# An antibody Fv against a mycobacterial DUF1918 protein

## The starting interface

The starting design is an antibody Fv that lies across the strands and an adjoining loop of a DUF1918 domain-containing protein from Mycobacteriaceae. All structures and binding outcomes described here are computed, not measured.

Target sequence: MAIMNWCDAIETHPSQIRVGDIIGTRHPTELRLTVKMISGPQSGPGQWTFFSRDDNGQQRTSTFGEGELVRRYAKAS

Starting design: VH: EVQLVQSGAEVKKPGSSVKVSCKASGGSFRRSYISWVRQAPGQGLEWMGAIILIHRQINYAQKFQGRVTITADESTSTAYMELSSLRSEDTAVYYCARWLIDEPPEDYWGQGTLVTVSS VL: NFMLTQPHSVSESPGKTVTISCTRSSGSIRDGFIQWYQQRPGSAPTTVIYEENKRPSGVPDRFSGSIDSSSNSASLTISGLKTEDEADYYCQSLDFNTQLWVFGGGTKLTVL

Modelled complex:
Amino acid sequence: MAIMNWCDAIETHPSQIRVGDIIGTRHPTELRLTVKMISGPQSGPGQWTFFSRDDNGQQRTSTFGEGELVRRYAKAS
Amino acid sequence: EVQLVQSGAEVKKPGSSVKVSCKASGGSFRRSYISWVRQAPGQGLEWMGAIILIHRQINYAQKFQGRVTITADESTSTAYMELSSLRSEDTAVYYCARWLIDEPPEDYWGQGTLVTVSS
Amino acid sequence: NFMLTQPHSVSESPGKTVTISCTRSSGSIRDGFIQWYQQRPGSAPTTVIYEENKRPSGVPDRFSGSIDSSSNSASLTISGLKTEDEADYYCQSLDFNTQLWVFGGGTKLTVL
């Protein structure tokens, strides 16, 4: 069980993230990111780029590789 | 320092093709999001397509689908846009614009490349 | 498909304020990332607003951007107009659904 004070996040493989999911930043912060667009992978072991809005309305991009996990706080409703 | 330097002006005949280059410096080329935008004389900006380098993902505007090919060469940090079956209405200044993924999305624009299509 | 509609031209005196609108024809203005560009004659465009309301380094704080969901529009506001602000201005959306760019038609700002 991951111990995180302000997250009920589930560490999730980037291939399982969908538009509308709420994810965390690469390094833990208080920011929450609503995924708006997803790019990648086109072929092979991949990287995923998530284009998101944070809870201040600002645009954020974050890129995760095949061997990395994304902190997901909520699935899209 | 981010810079985009484009290839020089070209004069082309109808029915031919043109390939415009856009050499990027500064920042990681692999993290580039590079758009191609054109502007006919006296007209507005018109988006043609873009490439996301890390994914080799290419998005084309519907108007140009089938005539435009966007590519990149990581070894020379250069993006290319090739437009085929040129017509006189393709006379325009062609720009590349770049931003870096995982950074604030401020675009940096190349100086533009004039392509003149005349018989 | 949607369009971004801008006024063709606006004019105002030095020291005054103008607002240039950018209205989305279908779907929500919030369904894309909004940027604004300035283009002087003979020059490449430059970014004056990114992320709907942020200024790049070197852009004066008299330039500001906003979103109005009720009118389905973005706005660029330039206060304290200077003659060097005379240029064409374009809004642009990177649409979430299509991942395509859409430009507004452009607005010619004349400072008289």
């Amino acid at each position: 069980m991951a111990i995180m004070n302000w997250c009920d996040a589930i560490e999730t493989h980037p291939s399982q993230i969908r538009v509308g999911d709420i994810i965390g930043t690469r390094h833990p912060t208080e920011l929450r990111l609503t995924v708006k667009m997803i790019s990648g992978p086109q072929s092979g072991p991949g990287q995923w780029t998530f284009f998101s809005r944070d809870d201040n309305g600002q645009q954020r991009t974050s890129t995760f590789g095949e061997g990395e996990l994304v902190r997901r706080y909520a699935k899209a409703s | 320092e981010v810079q985009l330097v484009q290839s020089g002006a070209e004069v082309k005949k109808p029915g031919s093709s043109v390939k415009v280059s856009c050499k990027a410096s500064g920042g990681s080329f692999r993290r580039s999001y590079i758009s191609w935008v054109r502007q006919a004389p006296g007209q507005g900006l018109e988006w043609m397509g873009a490439i996301i380098l890390i994914h080799r993902q290419i998005n084309y505007a519907q108007k140009f689908q089938g005539r435009v090919t966007i590519t990149a060469d990581e070894s020379t940090s250069t993006a290319y846009m090739e437009l085929s079956s040129l017509r006189s209405e393709d006379t325009a200044v062609y720009y590349c614009a770049r931003w870096l993924i995982d950074e604030p999305p401020e675009d940096y624009w190349g100086q533009g490349t004039l392509v003149t299509v005349s018989s | 498909n949607f369009m971004l509609t801008q006024p063709h031209s606006v004019s105002e005196s030095p020291g005054k304020t103008v607002t240039i609108s950018c209205t989305r024809s279908s779907g929500s203005i919030r369904d894309g990332f909004i940027q604004w560009y300035q283009q002087r004659p003979g020059s490449a465009p430059t970014t004056v607003i990114y992320e709907e309301n942020k200024r790049p380094s070197g852009v004066p704080d008299r330039f500001s951007g906003s979103i109005d969901s009720s009118s389905n529009s973005a706005s660029l506001t330039i206060s304290g107009l200077k003659t060097e602000d005379e240029a064409d201005y374009y809004c642009q959306s990177l649409d979430f659904n299509t991942q395509l760019w859409v430009f507004g038609g452009g607005t010619k700002l004349t400072v008289l």

Numbering is sequential along each chain, with no antibody scheme applied, and binder residues are marked heavy or light.

In CDR-H2, heavy H55 and Q57 meet the target around its S39–T49 segment. In CDR-H3, heavy W99 rests against target F51 and Q59, while heavy D102 hydrogen-bonds along target T61–T63. Light F33 covers target F51, R53 and Q59, light E52 forms a salt bridge with target R53, and light L94, F96 and Q99 gather around target M37. Each variant is made from, and compared with, the best design so far, called the incumbent.

## Aromatic and polar contacts of CDR-H2, CDR-H3 and CDR-L3

Heavy W99→L / light F96→Y comes out behind the starting design in the prediction. The tryptophan lies against target F51 and Q59, and the phenylalanine against target K36 and M37. Leucine offers less surface and tyrosine adds a hydroxyl, but the variant cannot be placed reliably, and neither mutation can be singled out.

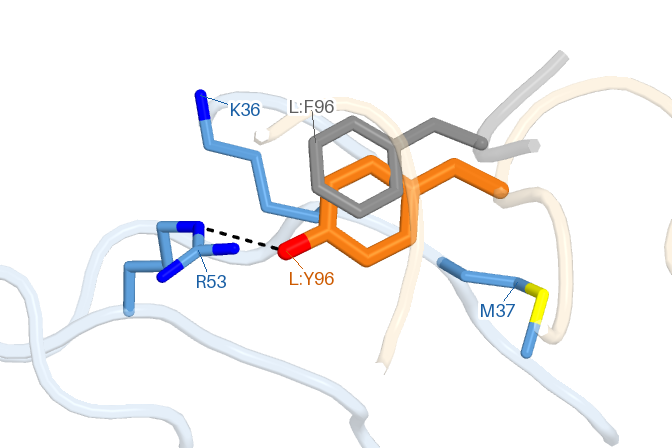
Light F96→Y near target K36, M37 and R53, with the old side chain gray, the new one orange and target residues blue. Throughout, dashed lines are the polar contacts of just the one model drawn; a bond that most other predictions lack is treated as absent in the text.

Heavy H55→L lowers predicted affinity. The histidine nestles among target S39, G40 and Q47–T49, hydrogen-bonding to T49 and the Q47 backbone. Leucine's side chain cannot form such bonds, a plausible cause, although the variant's binding geometry is uncertain.

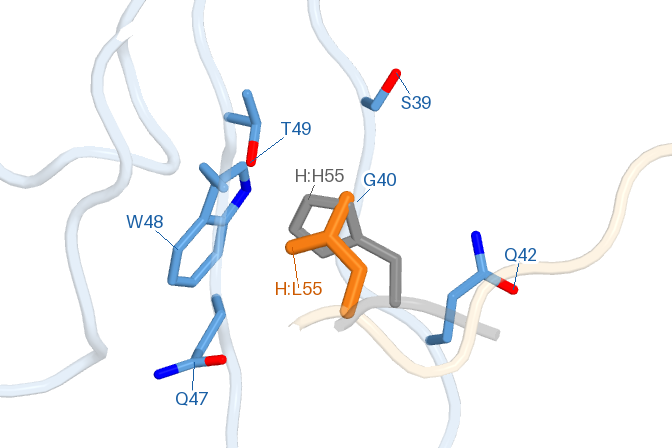
Heavy H55→L among target S39, G40, Q47, W48 and T49.

Heavy D102→N leaves predicted affinity about level and is not carried forward. Asparagine keeps hydrogen bonds to target T63 and the S62 backbone, while those to the T61 and T63 backbones disappear. The negative charge appears dispensable when a polar group of similar shape replaces it.

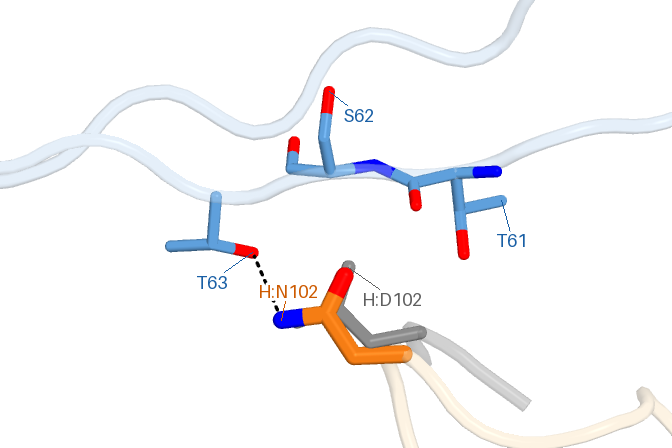
Heavy D102→N beside target T61, S62 and T63.

Heavy Q57→R roughly ties in the prediction, so the incumbent stands. Arginine retains the hydrogen bond to the target G40 backbone but gives up glutamine's contacts with S39 and Q42. Elsewhere, light R30 gains a bond to the target G57 backbone, and heavy D102 loses bonds to target T61 and S62. These changes may offset one another.

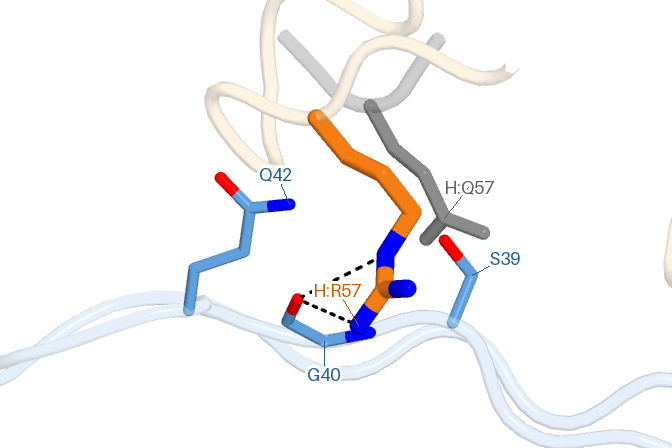
Heavy Q57→R beside target S39, G40 and Q42.

Heavy W99→L / light F96→P gives a large predicted loss. The aromatic rings over target F51 and M37 are both removed, and no dependable binding mode emerges. The earlier pairing of this leucine with tyrosine costs less, suggesting that proline suits CDR-L3 poorly, perhaps through its small surface or constrained backbone.

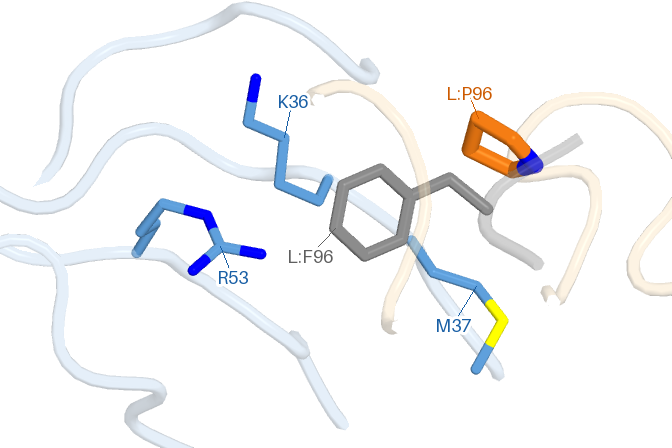
Light F96→P near target K36, M37 and R53.

With heavy H55→Y, predicted affinity is lower. Tyrosine remains aromatic but is longer than histidine and may be unable to reproduce its hydrogen bonds to target Q47 and T49. The modelled complex is too uncertain to confirm this.

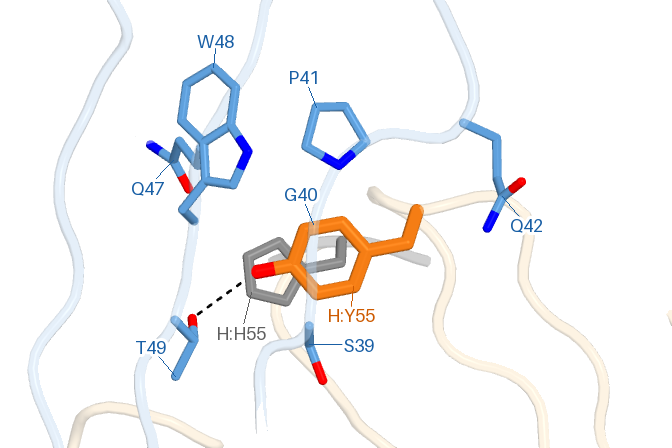
Heavy H55→Y among target S39–Q42 and Q47–T49.

Heavy H55→K / heavy D102→S comes out far behind in the prediction. A long, charged side chain replaces the ring beside target T49, and serine shortens the polar reach toward target S62 and T63. The new contacts are unresolved, and either mutation or both could be responsible.

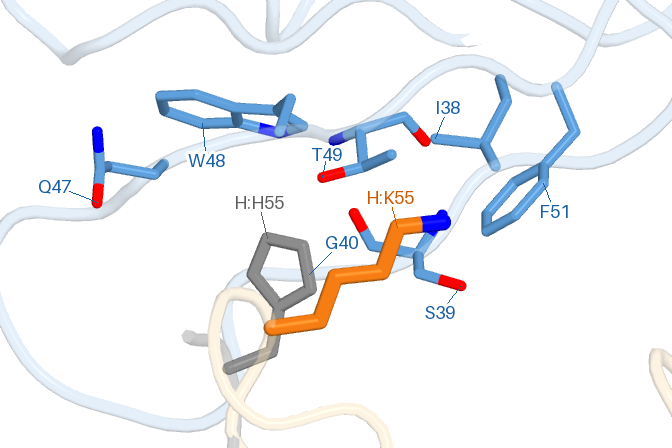
Heavy H55→K, laid onto the earlier design's pose, with target I38–G40, Q47–T49 and F51.

A predicted loss follows light F96→L. Leucine preserves hydrophobic character, so the broad, flat ring may be what suits target M37 and the aliphatic part of K36. Where the leucine would sit remains unclear.

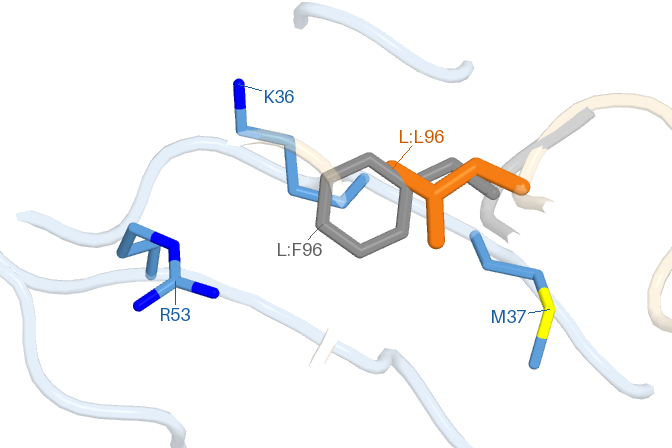
Light F96→L near target K36, M37 and R53.

Heavy I52→N falls behind in the prediction. The isoleucine only grazes target S39 and the variant has no settled placement, so direct contacts do not explain the result. A hydrophobic residue here may help support CDR-H2.

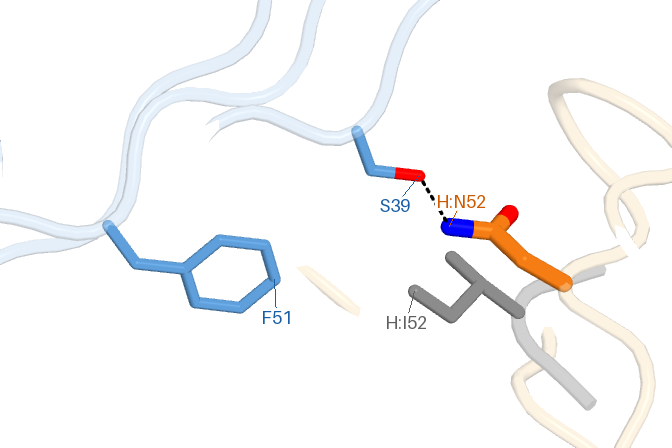
Heavy I52→N near target S39 and F51.

For light F96→H, predicted affinity is much lower. Histidine offers target K36 and M37 a smaller, more polar ring, and the complex is not modelled reliably. Taken with the leucine variant, this suggests that the site prefers a side chain both large and nonpolar.

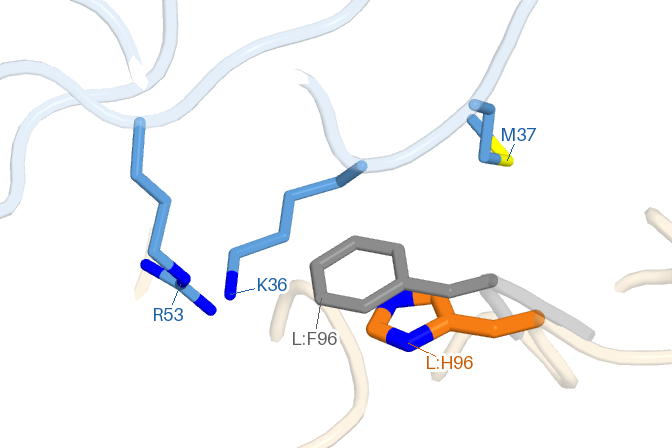
Light F96→H near target K36, M37 and R53.

## CDR-H3 and the flanking CDR-H2 and CDR-L1 loops

Heavy P105→S comes out ahead in the prediction and becomes the incumbent. Proline touches target Q59, whereas serine makes no persistent target contact, and the backbone of heavy D102 loses its hydrogen bond to target T61. The contacts do not account for the gain; release of proline's constraint on the loop is one possibility.

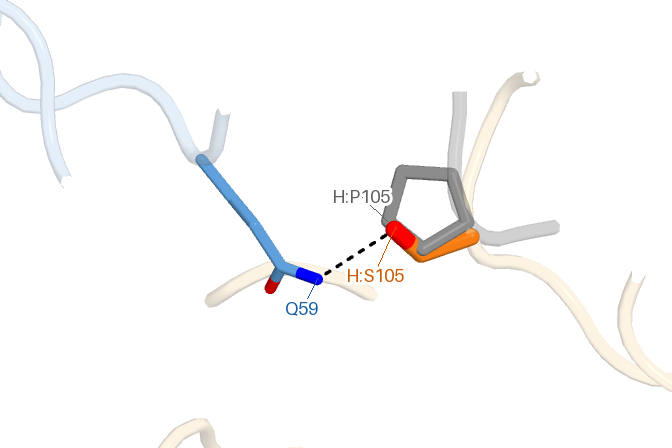
Heavy P105→S near target Q59.

Heavy H55→Y, now alongside heavy S105, again brings a predicted loss. In this incumbent, histidine hydrogen-bonds to the target S39 backbone as well as to Q47 and T49. Tyrosine once more leaves the binding mode uncertain, consistent with a poor fit for the larger ring.

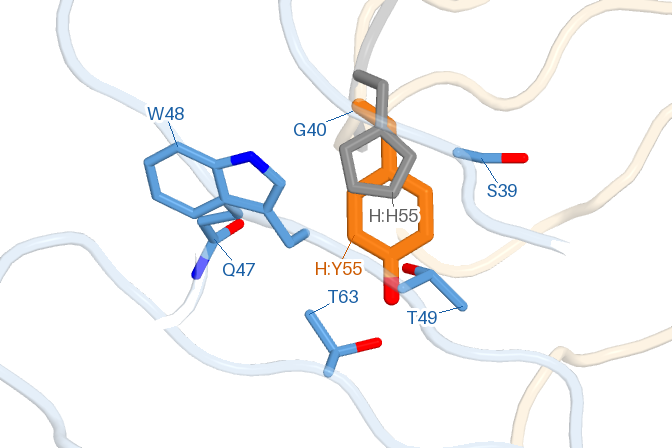
Heavy H55→Y, laid onto the earlier design's pose, with target S39, G40, Q47–T49 and T63.

Heavy L100→D / light G32→S sharply lowers predicted affinity. The leucine has no lasting target contact, and the glycine here only brushes target R53, so contacts explain little. The added charge or the loss of glycine might disturb a loop, but there is no trustworthy model of the variant complex.

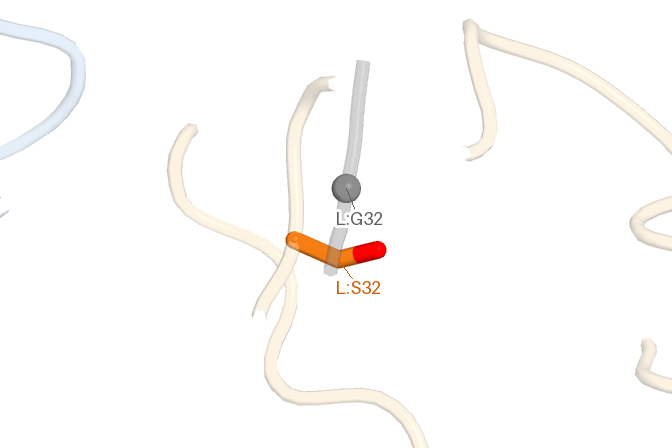
Light G32→S, with no target residue close enough to be drawn.

Heavy W99→V comes out behind in the prediction. Tryptophan lies against target F51, whereas valine keeps no regular contact with the target. The short, branched side chain probably cannot reach that aromatic surface.

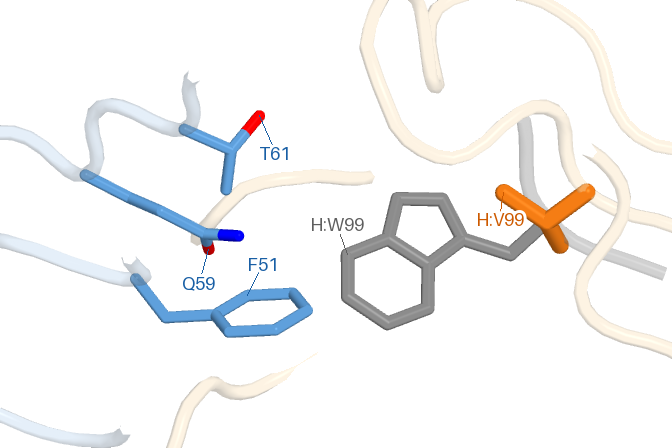
Heavy W99→V near target F51, Q59 and T61.

Heavy H55→T yields a large predicted gain and joins heavy S105 in the incumbent. Threonine gives up histidine's contacts with target W48 and T49 but stays against S39, G40 and Q47. It hydrogen-bonds to target S39 and forms a backbone-to-backbone bond with Q42. Nearby, heavy I52 now meets target F51, heavy I54 meets target T63, and heavy Q57 gains a bond to target S39 as light Q99 loses its own. A small polar residue may let CDR-H2 settle more closely, which would fit the poorer predictions for nonpolar leucine, bulky tyrosine and the lysine-containing variant.

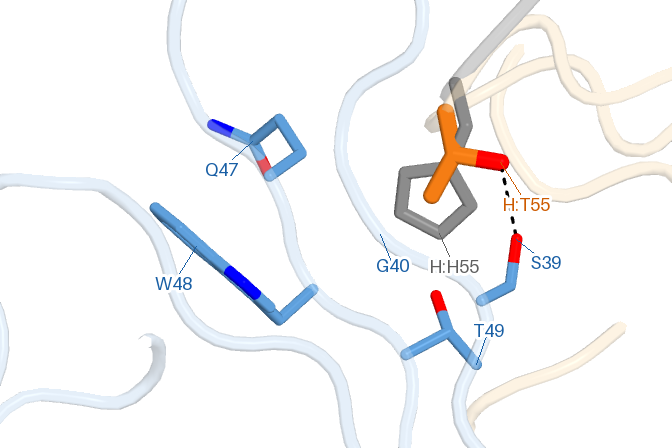
Heavy H55→T among target S39, G40, Q47, W48 and T49.

With light G32→S alone, predicted affinity is lower. The backbone hydrogen bond to target R53 survives, but heavy W99 loses contact with target Q59. Serine adds no new interaction, and its side chain may shift the neighboring loops.

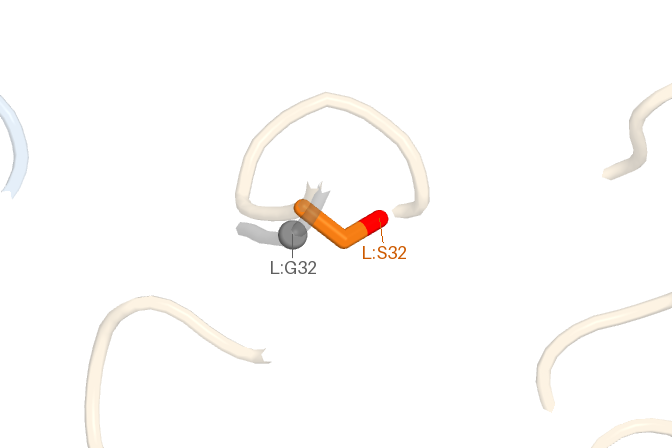
Light G32→S, with no target residue within drawing distance.

Heavy I52→A / heavy D102→L produces a large predicted loss. Alanine no longer reaches target F51, and leucine trades aspartate's hydrogen bonds along target T61–T63 for a glancing contact with T61. Heavy T55 also loses its bond to target Q42, heavy W99 its contact with target Q59, and light R30 its bond to target R53. New bonds from heavy R30 and Q57 to target Q47 and G40, respectively, apparently do not compensate. The cost cannot be divided between the mutations.

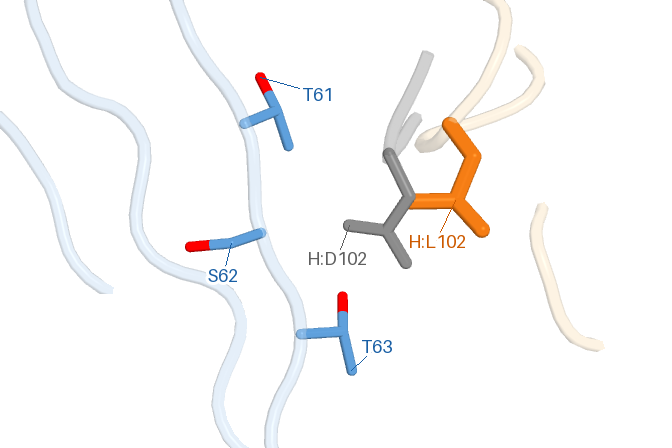
Heavy D102→L beside target T61, S62 and T63.

Heavy E103→G / light F33→I raises predicted affinity, and both mutations are kept. The glutamate only skims target T61, and glycine makes no stable contact. Isoleucine retains target Q59 but relinquishes phenylalanine's contacts with M37, F51 and R53. Light F96 gains contact with target R53, while light R30 loses its bond there and heavy W99 parts from target Q59. These contacts do not readily explain the gain. Greater CDR-H3 flexibility or repacking around target R53 could contribute, but neither mutation is tested alone.

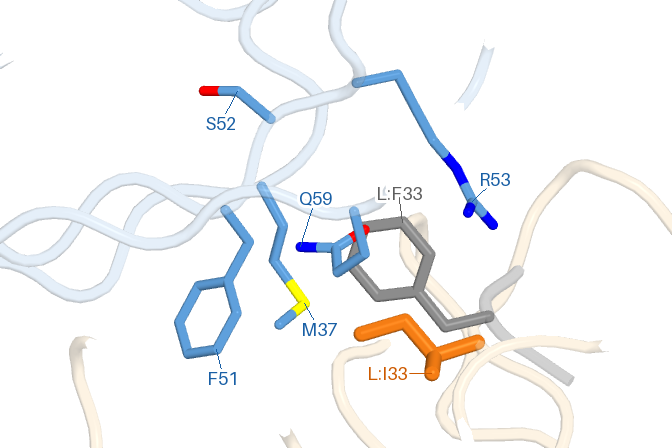
Light F33→I near target M37, F51, S52, R53 and Q59.

## The assembled interface

The best design carries heavy H55→T / heavy E103→G / heavy P105→S / light F33→I. It comes out far ahead of the starting design in the prediction, and its interface is modelled with confidence.

Final design: VH: EVQLVQSGAEVKKPGSSVKVSCKASGGSFRRSYISWVRQAPGQGLEWMGAIILITRQINYAQKFQGRVTITADESTSTAYMELSSLRSEDTAVYYCARWLIDGPSEDYWGQGTLVTVSS VL: NFMLTQPHSVSESPGKTVTISCTRSSGSIRDGIIQWYQQRPGSAPTTVIYEENKRPSGVPDRFSGSIDSSSNSASLTISGLKTEDEADYYCQSLDFNTQLWVFGGGTKLTVL

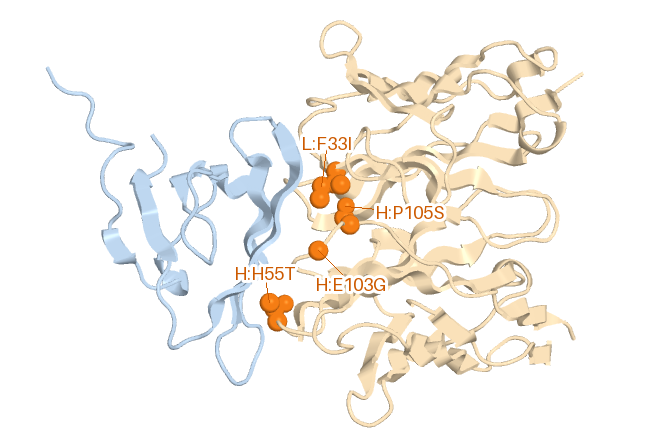
The whole final complex, with the target pale blue, the binder pale orange and side chains that differ from the start as orange spheres.

## What the target wants from a binder

The predictions favor nonpolar cover for target F51 and M37. Heavy W99, I52 and I101 surround the former, and light F96, L94 and Q99 the latter. Large aromatic side chains are preferred at heavy 99 and light 96, where every replacement tried, alone or paired, brings a predicted loss. Light 33 accepts isoleucine, at least alongside heavy G103.

Around these patches, the predictions favor polar partners. Heavy 55 is best served by a small hydrogen-bonding threonine beside target S39–Q42. Heavy 102 takes aspartate or asparagine against target S62 and T63. Light 32 does better as glycine than serine near target R53, whose salt bridge with light E52 persists but is never tested by mutation. In CDR-H3, serine is preferred to proline at heavy 105 despite making no lasting contact.

The changes to avoid, on these predictions, are shrinking heavy W99 or light F96, making light 96 or heavy 52 polar, and placing a bulky or purely hydrophobic side chain at heavy 55.